# Minibinder changes at the interface with an E. coli heptose phosphatase

The target is D-glycero-beta-D-manno-heptose-1,7-bisphosphate 7-phosphatase from Escherichia coli.

Target sequence: MAKSVPAIFLDRDGTINVDHGYVHEIDNFEFIDGVIDAMRELKKMGFALVVVTNQSGIARGKFTEAQFETLTEWMDWSLADRDVDLDGIYYCPHHPQGSVEEFRQVCDCRKPHPGMLLSARDYLHIDMAASYMVGDKLEDMQAAVAANVGTKVLVRTGKPITPEAENAADWVLNSLADLPQAIKKQQKPAQ

Starting binder sequence: QSGWVGLIFTEPELDENGNFKRVRLVFYLDPDDPETNITPEEFQELLKLRRENLELYKKAKKQ

In silico complex, binder last:
């Protein structure tokens, strides 16, 4: 029986990189301060790192899947150069109202649907109850609930937090950069 | 399409002298698509290969 591993599921825009809107070019991709160091620490703590991102800009014709692939390859290499080895990158190119016919659809992978999380669970043998979902939106929290992810973490580095998103989250942090210490505090007997 | 499955698979690219040049990202899509289908066991073997290729890359950069 394969041994399960805990994971950190990561939204991209507003969690890893600054949300400039439809980020699809290297020159417009800006890592949020401290997140690379936090990701490296999370790997050291024994977590798989899995990016799960809605990229409806593809369905909406804002950029192509090939442009997304090029940016993603660069991001993957930039992280690897700093000793952050991602375990998976999942994206959804779909939107039910998209202008690009190939990607105009209702799907199981677009958050708040859990499809990307469930695929990662099966392919990476993830212990979902021991895992964390980190994102800036309600849809991130809802996808995590639907996939039985143990801890839902909302961050302030992306879109403004709504009351609905805050109510769906287990933790609200200023940044992904704060997650390693937040986890360590939980693991200690505290009062 | 039932869902998209992203897979990071890096493949080393060498220059004419056999020195490491770069590693390329390869995506594998939907396991229900016969052009991209892959089992969890095959995925784990590709992850192992990726880790080995990343170590070769890091070693080459230090030289």

Every structure and every effect on binding described here comes from computation, not experiment.

Mutant 1. With W4Y+F9L, predicted binding is about the same, so the starting binder remains the template, the best design so far on which each mutant is built. In a binder loop, Trp4 lies against target Tyr90 and Tyr91, whereas the smaller Tyr4 ring meets target Pro93 and His94, apparently an even trade. Position 9, on the binder's first strand, has no lasting target contact as either Phe or Leu.

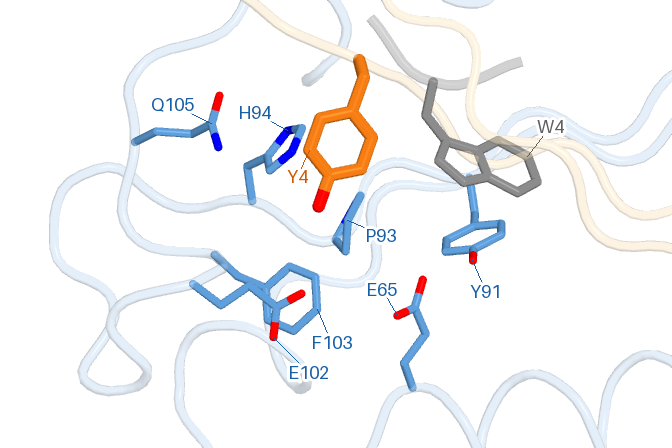
W4Y, with the old side chain in gray, the new one in orange and target residues, including Tyr91, Pro93 and His94, in blue. Here and below, any dashes link polar atoms that lie close in one sampled model; a bond that most other predictions lack is treated as absent in the text.

Mutant 2. P40L+R50F gives a large loss of predicted affinity. In the template's helix, Pro40 rests on target Tyr123, and Arg50 forms salt bridges with target Asp76 and Asp85. The mutant cannot be placed reliably on the target. A phenyl ring cannot pair with two carboxylates, which is a plausible cause, though the proline change may contribute.

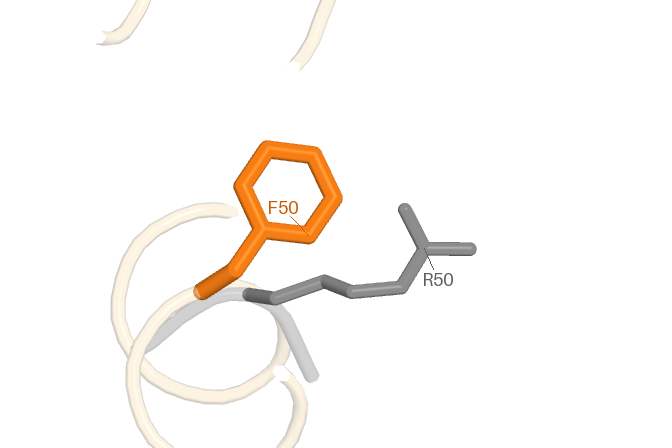
R50F, with the old binder laid onto the new pose and no target residue near enough to draw.

Mutant 3. Introduced into the template, V5I+Y57N is probably a setback for predicted binding. Binder Val5, on the first strand, touches target Tyr90, while Tyr57 on the helix lies against target Trp77 and hydrogen-bonds to Asp81. The mutant's position is uncertain, but Asn is likely too short to replace the tyrosine in both roles.

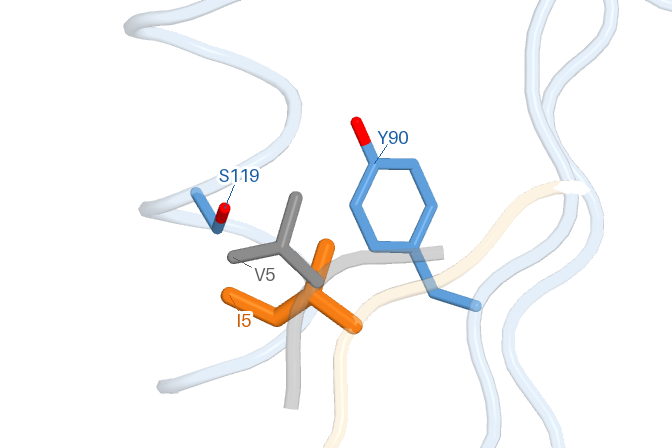
V5I, shown with target Tyr90 and Ser119.

Mutant 4. According to the model, V5T+R24M greatly enhances binding, and this mutant becomes the template. Binder Thr5 keeps the contact with target Tyr90 and adds Met116. On the second strand, Arg24 only grazes target Glu73, whereas Met24 lies along both Glu69 and Glu73, perhaps fitting against their hydrocarbon stems. Target Asp81 also trades its hydrogen bond with binder Tyr57 for a salt bridge with binder Arg22. The gain cannot be assigned to either change alone.

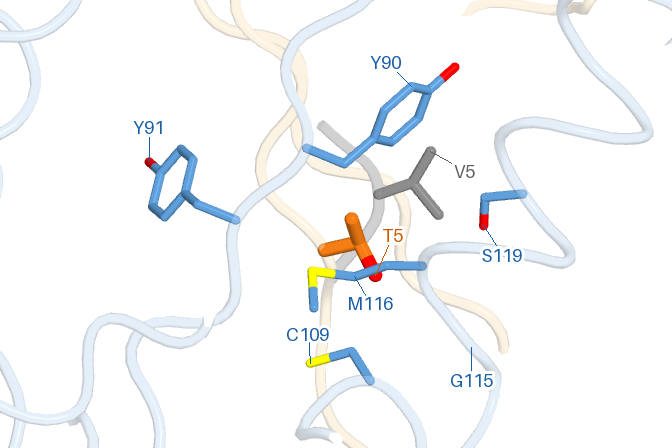
V5T, with the old binder laid onto the new pose, near target Tyr90, Cys109 and Met116.

Mutant 5. The expected effect of I38W+R50F+K61Y on affinity is strongly detrimental. In the template, the backbone of loop residue Ile38 hydrogen-bonds to target Tyr123, Arg50 sits loosely by target Asp76 and Asp85, and Lys61 pairs with target Asp81. No dependable bound arrangement emerges for the mutant. Replacing two positive helix residues with aromatic rings probably suits this acidic surface poorly.

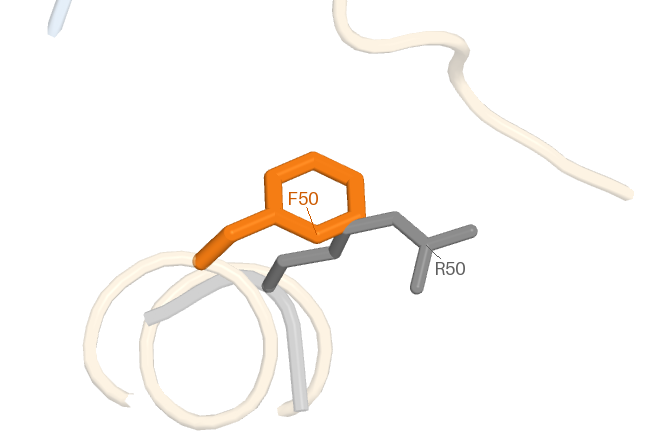
R50F, with the old binder overlaid on the new pose and no target residue within drawing range.

Mutant 6. The Q44G+L54H mutant is predicted to bind far worse and is dropped. Binder Gln44 hydrogen-bonds to the backbone of target Tyr123 and touches His125, and Gly44 does neither. Binder Leu54 rests on target Trp77, while His54 only brushes Ala80 and Asp85. Both helix positions thus lose their hold, and glycine may also destabilize the helix itself.

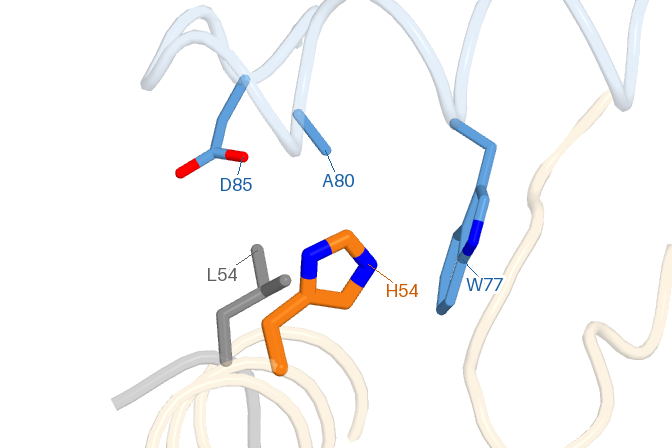
L54H, shown with target Trp77, Ala80 and Asp85.

Mutant 7. With R22F+Q44Y, predicted binding probably suffers. On the binder's second strand, Phe22 keeps the contact that Arg22 makes with target Trp77 but cannot keep the salt bridge to Asp81. Binder Tyr44 finds no stable partner in place of glutamine's bond to target Tyr123. Each ring costs a polar interaction, which may account for the result.

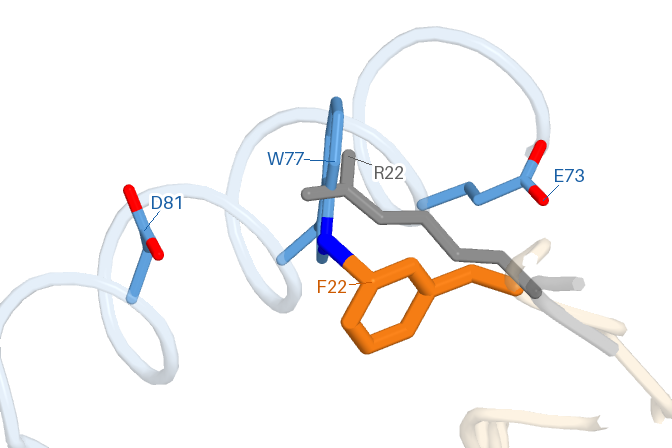
R22F, shown with target Glu73, Trp77 and Asp81.

Mutant 8. M24R+T39M+Q44R leads to a large loss of predicted affinity. The changes remove binder Met24 from target Glu69 and Glu73, alter a loop residue that only skims target Tyr123, and again replace binder Gln44. The mutant's placement is too uncertain to read new contacts from, so the cause remains unresolved.

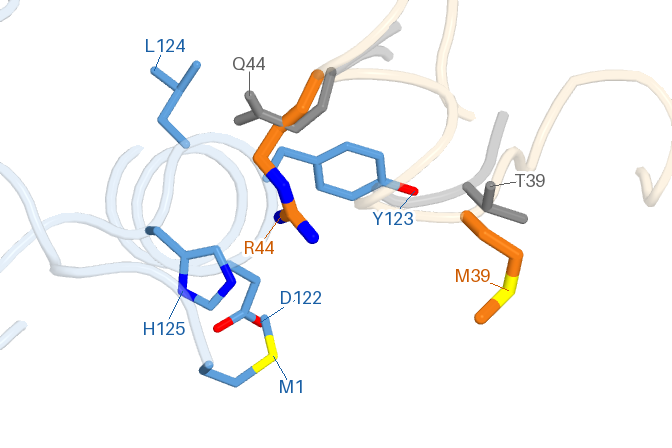
Q44R and T39M, shown with target residues including Asp122, Tyr123 and His125.

Mutant 9. In this template, T5I+M24H is a major setback for modelled binding. Binder Ile5 keeps threonine's contacts with target Tyr90 and Met116 and adds Cys109 and Gly115. Binder His24 meets the same glutamates as Met24. Nearby, however, binder Trp4 loses its packing against target Tyr91, Pro93 and His94. The bulkier Ile may displace its neighbour, but the contacts do not clearly explain so large a loss.

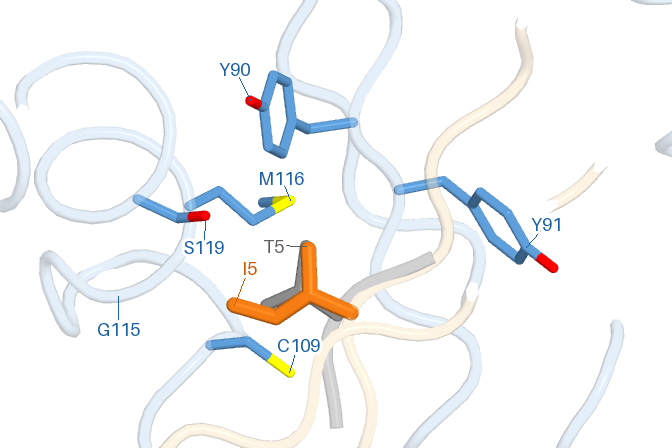
T5I, shown with target residues including Tyr90, Cys109, Gly115 and Met116.

Mutant 10. The model indicates that E11L+R50K+R58K's counterpart is not involved here: the changes are E11L+R50K+K58R, they enhance predicted binding, and all three pass into the template. Where binder Arg50 makes only glancing contacts, Lys50 forms a salt bridge with target Asp76 and a hydrogen bond to the Leu86 backbone. Binder Arg58 keeps lysine's salt bridges with target Asp83 and Asp85 and adds a bond to the Ala80 backbone. First-strand position 11 hardly reaches target Trp77 as either residue. The two helix changes conserve charge, so better reach and hydrogen-bond geometry are a plausible explanation, though neither is tested alone.

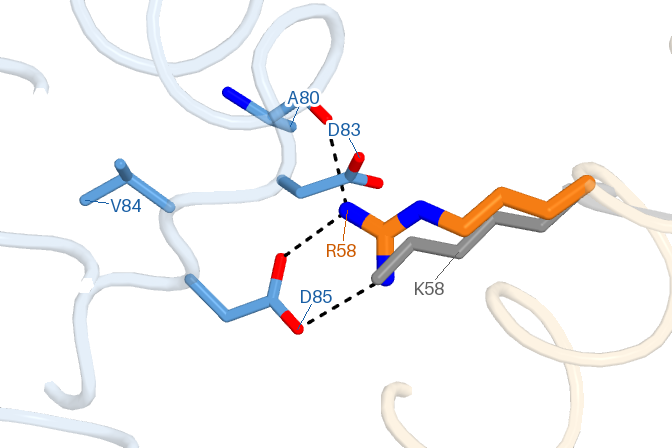
K58R, shown with target Ala80, Asp83, Val84 and Asp85.

Mutant 11. The computed effect of G3V+G6W+F43K on affinity is severely detrimental. In the template, the Gly3 backbone bonds to target Gln105, Gly6 pairs backbone to backbone with target Tyr91, and Phe43 lies against target Tyr123 and Leu124. The mutant has no convincing placement. Bulk in place of the glycines may obstruct strand pairing, and Lys43 would put a charge on a hydrophobic patch.

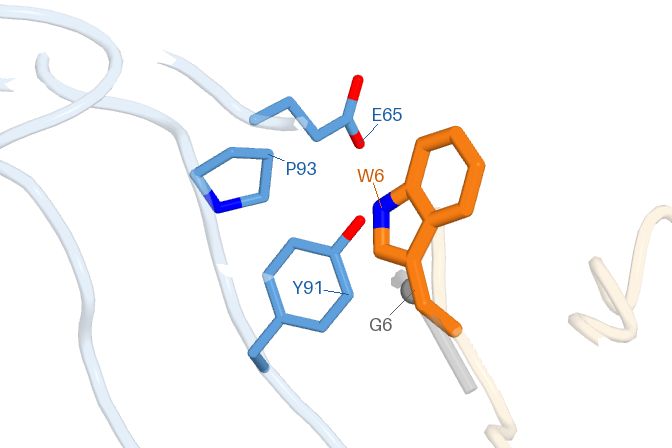
G6W, shown with target Glu65, Tyr91 and Pro93.

Mutant 12. The W4L+V23M+R58K mutant is expected to bind worse and is set aside. Binder Leu4 retains a backbone bond to target His94 but lacks tryptophan's packing against Tyr91, Pro93, His94 and Phe103. Binder Lys58 gives up the bond to target Ala80, and Lys50 loses its salt bridge to target Asp76. Second-strand position 23 stays marginal, so the loss may arise in the loop, the helix or both.

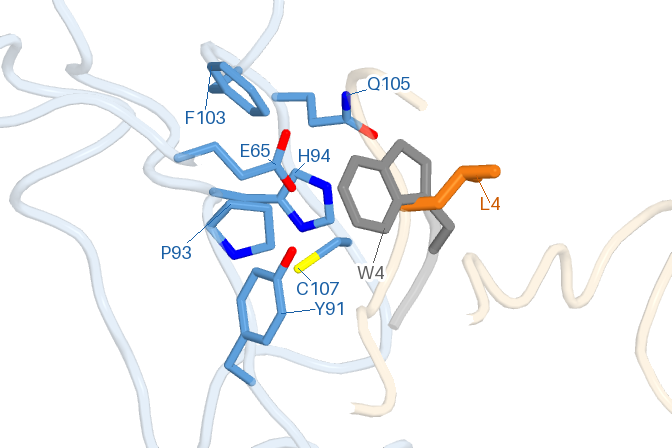
W4L, shown with target residues including Tyr91, Pro93, His94 and Phe103.

Mutant 13. With P12V+V26M, computed binding suffers. Binder Val12 meets target Trp77 as Pro12 does, and Met26 adds target Tyr91 to valine's contact with Glu69. These two strand positions show no obvious fault. The cost may be indirect, since binder Trp4 loses its packing and backbone bond with target His94.

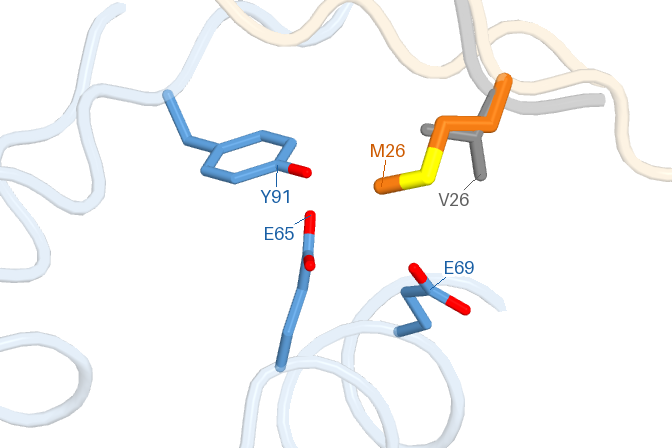
V26M, shown with target Glu65, Glu69 and Tyr91.

Mutant 14. W4K+Y28T gives roughly equal predicted affinity, and the template stays. Binder Lys4 only skims target Pro93, His94 and Cys109, and second-strand Thr28 loses tyrosine's faint contacts with target Glu65, Glu69 and Tyr91. New contacts, including a hydrogen bond from binder Thr10 to target Trp77, may compensate. The broad packing of Trp4 appears dispensable, which cautions against blaming earlier losses on it alone.

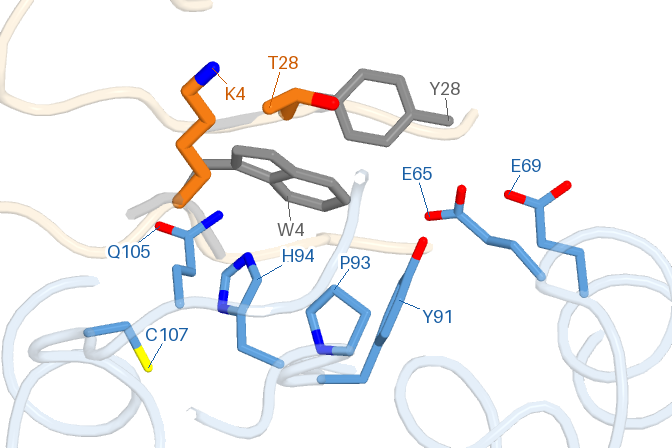
W4K and Y28T, shown with target residues including Glu65, Glu69, Pro93 and His94.

Mutant 15. Introduced into the template, R22W+L29W+Y57M is a large setback for predicted binding. Binder Trp22 touches target Trp77 and Ala80 but forfeits arginine's salt bridge to Asp81. On the same strand, Leu29 fits against target Tyr90 and Tyr123, whereas Trp29 scarcely meets Tyr123. Binder Met57 loses tyrosine's contact with target Trp77. These separate losses probably add up.

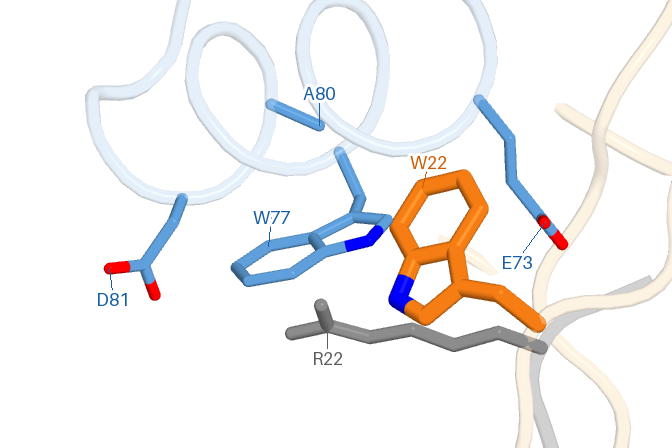
R22W, shown with target Glu73, Trp77, Ala80 and Asp81.

Mutant 16. By the model's account, W4Y+F9L enhances binding, and this mutant becomes the template. Binder Tyr4 gives up most of tryptophan's contacts but stays on target Pro93 and gains a hydrogen bond to Glu65, a natural partner for a phenolic hydroxyl. Binder position 9 still has no lasting contact, though an indirect contribution is possible. The same pair is neutral in mutant 1, where the Glu65 bond is absent, so its value seems to depend on the rest of the binder.

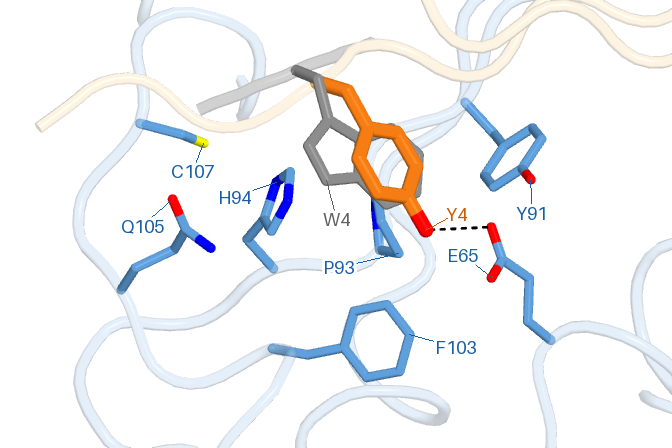
W4Y, shown with target residues including Glu65, Pro93 and His94.

Mutant 17. The predicted effect of L7I+M24G on affinity is slightly detrimental. First-strand position 7 contacts target Tyr90 as either Leu or Ile. Binder Gly24 loses methionine's packing along target Glu69 and Glu73, keeping only a trace of the latter contact. New contacts from binder Ile8 to target Phe68 and Ile89 may soften the loss.

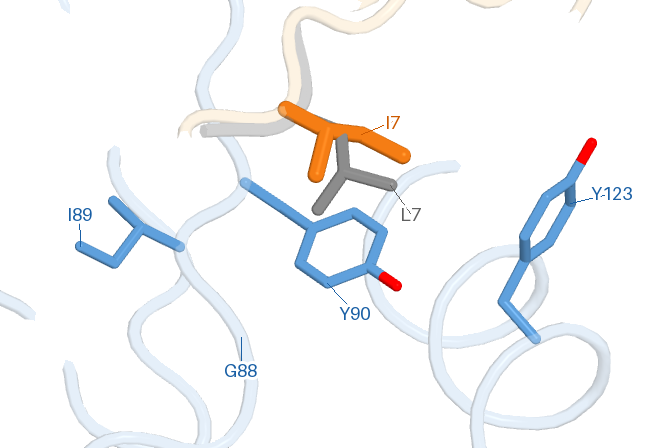
L7I, shown with target Gly88, Ile89, Tyr90 and Tyr123.

The best design overall is mutant 16, which carries W4Y+V5T+F9L+E11L+R24M+R50K+K58R. It is predicted to bind far better than the starting binder, and its interface is modelled with confidence.

Final binder sequence: QSGYTGLILTLPELDENGNFKRVMLVFYLDPDDPETNITPEEFQELLKLKRENLELYRKAKKQ

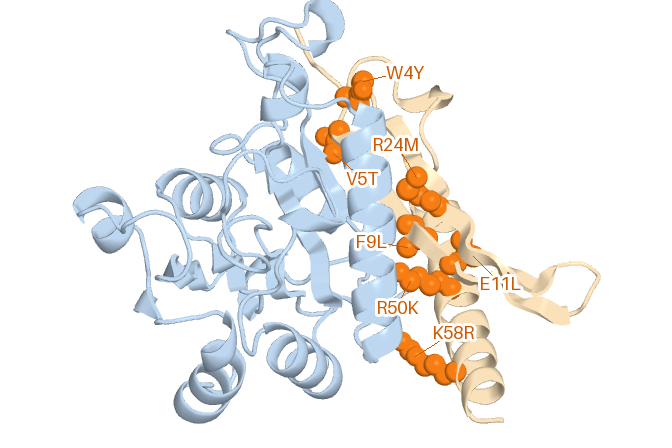
The final complex, with the target in pale blue, the binder in pale orange and side chains that differ from the start as orange spheres.

The predictions favor a binder whose first strand pairs with a target strand, through backbone bonds from Gly6 to target Tyr91 and from Ile8 to target Ile89. Beside this pairing, the best design has a small, polar Thr5 on target Tyr90 and a Tyr4 that bonds to target Glu65, although position 4 tolerates some variety. Against the target helix, it places an uncharged, flexible Met24 along Glu69 and Glu73. Binder Pro12, Arg22, Leu54 and Tyr57 gather around target Trp77. Target Tyr123 is met by hydrophobic binder residues Leu29, Ile38, Pro40 and Phe43, with Gln44 bonding to its backbone.

The target's acidic stretch favors positive side chains of suitable reach: binder Lys50 for target Asp76, Arg22 and Lys61 for Asp81, Arg58 for Asp83 and Asp85, and Arg51 for Asp87. The predictions disfavor mutants with aromatic rings at binder positions 22, 50 or 61, Ile at 5, bulk at 6 or 29, a charge at 43, or replacements for Gln44 or Tyr57. Because every mutant combines changes, these preferences are inferences from the combinations tried.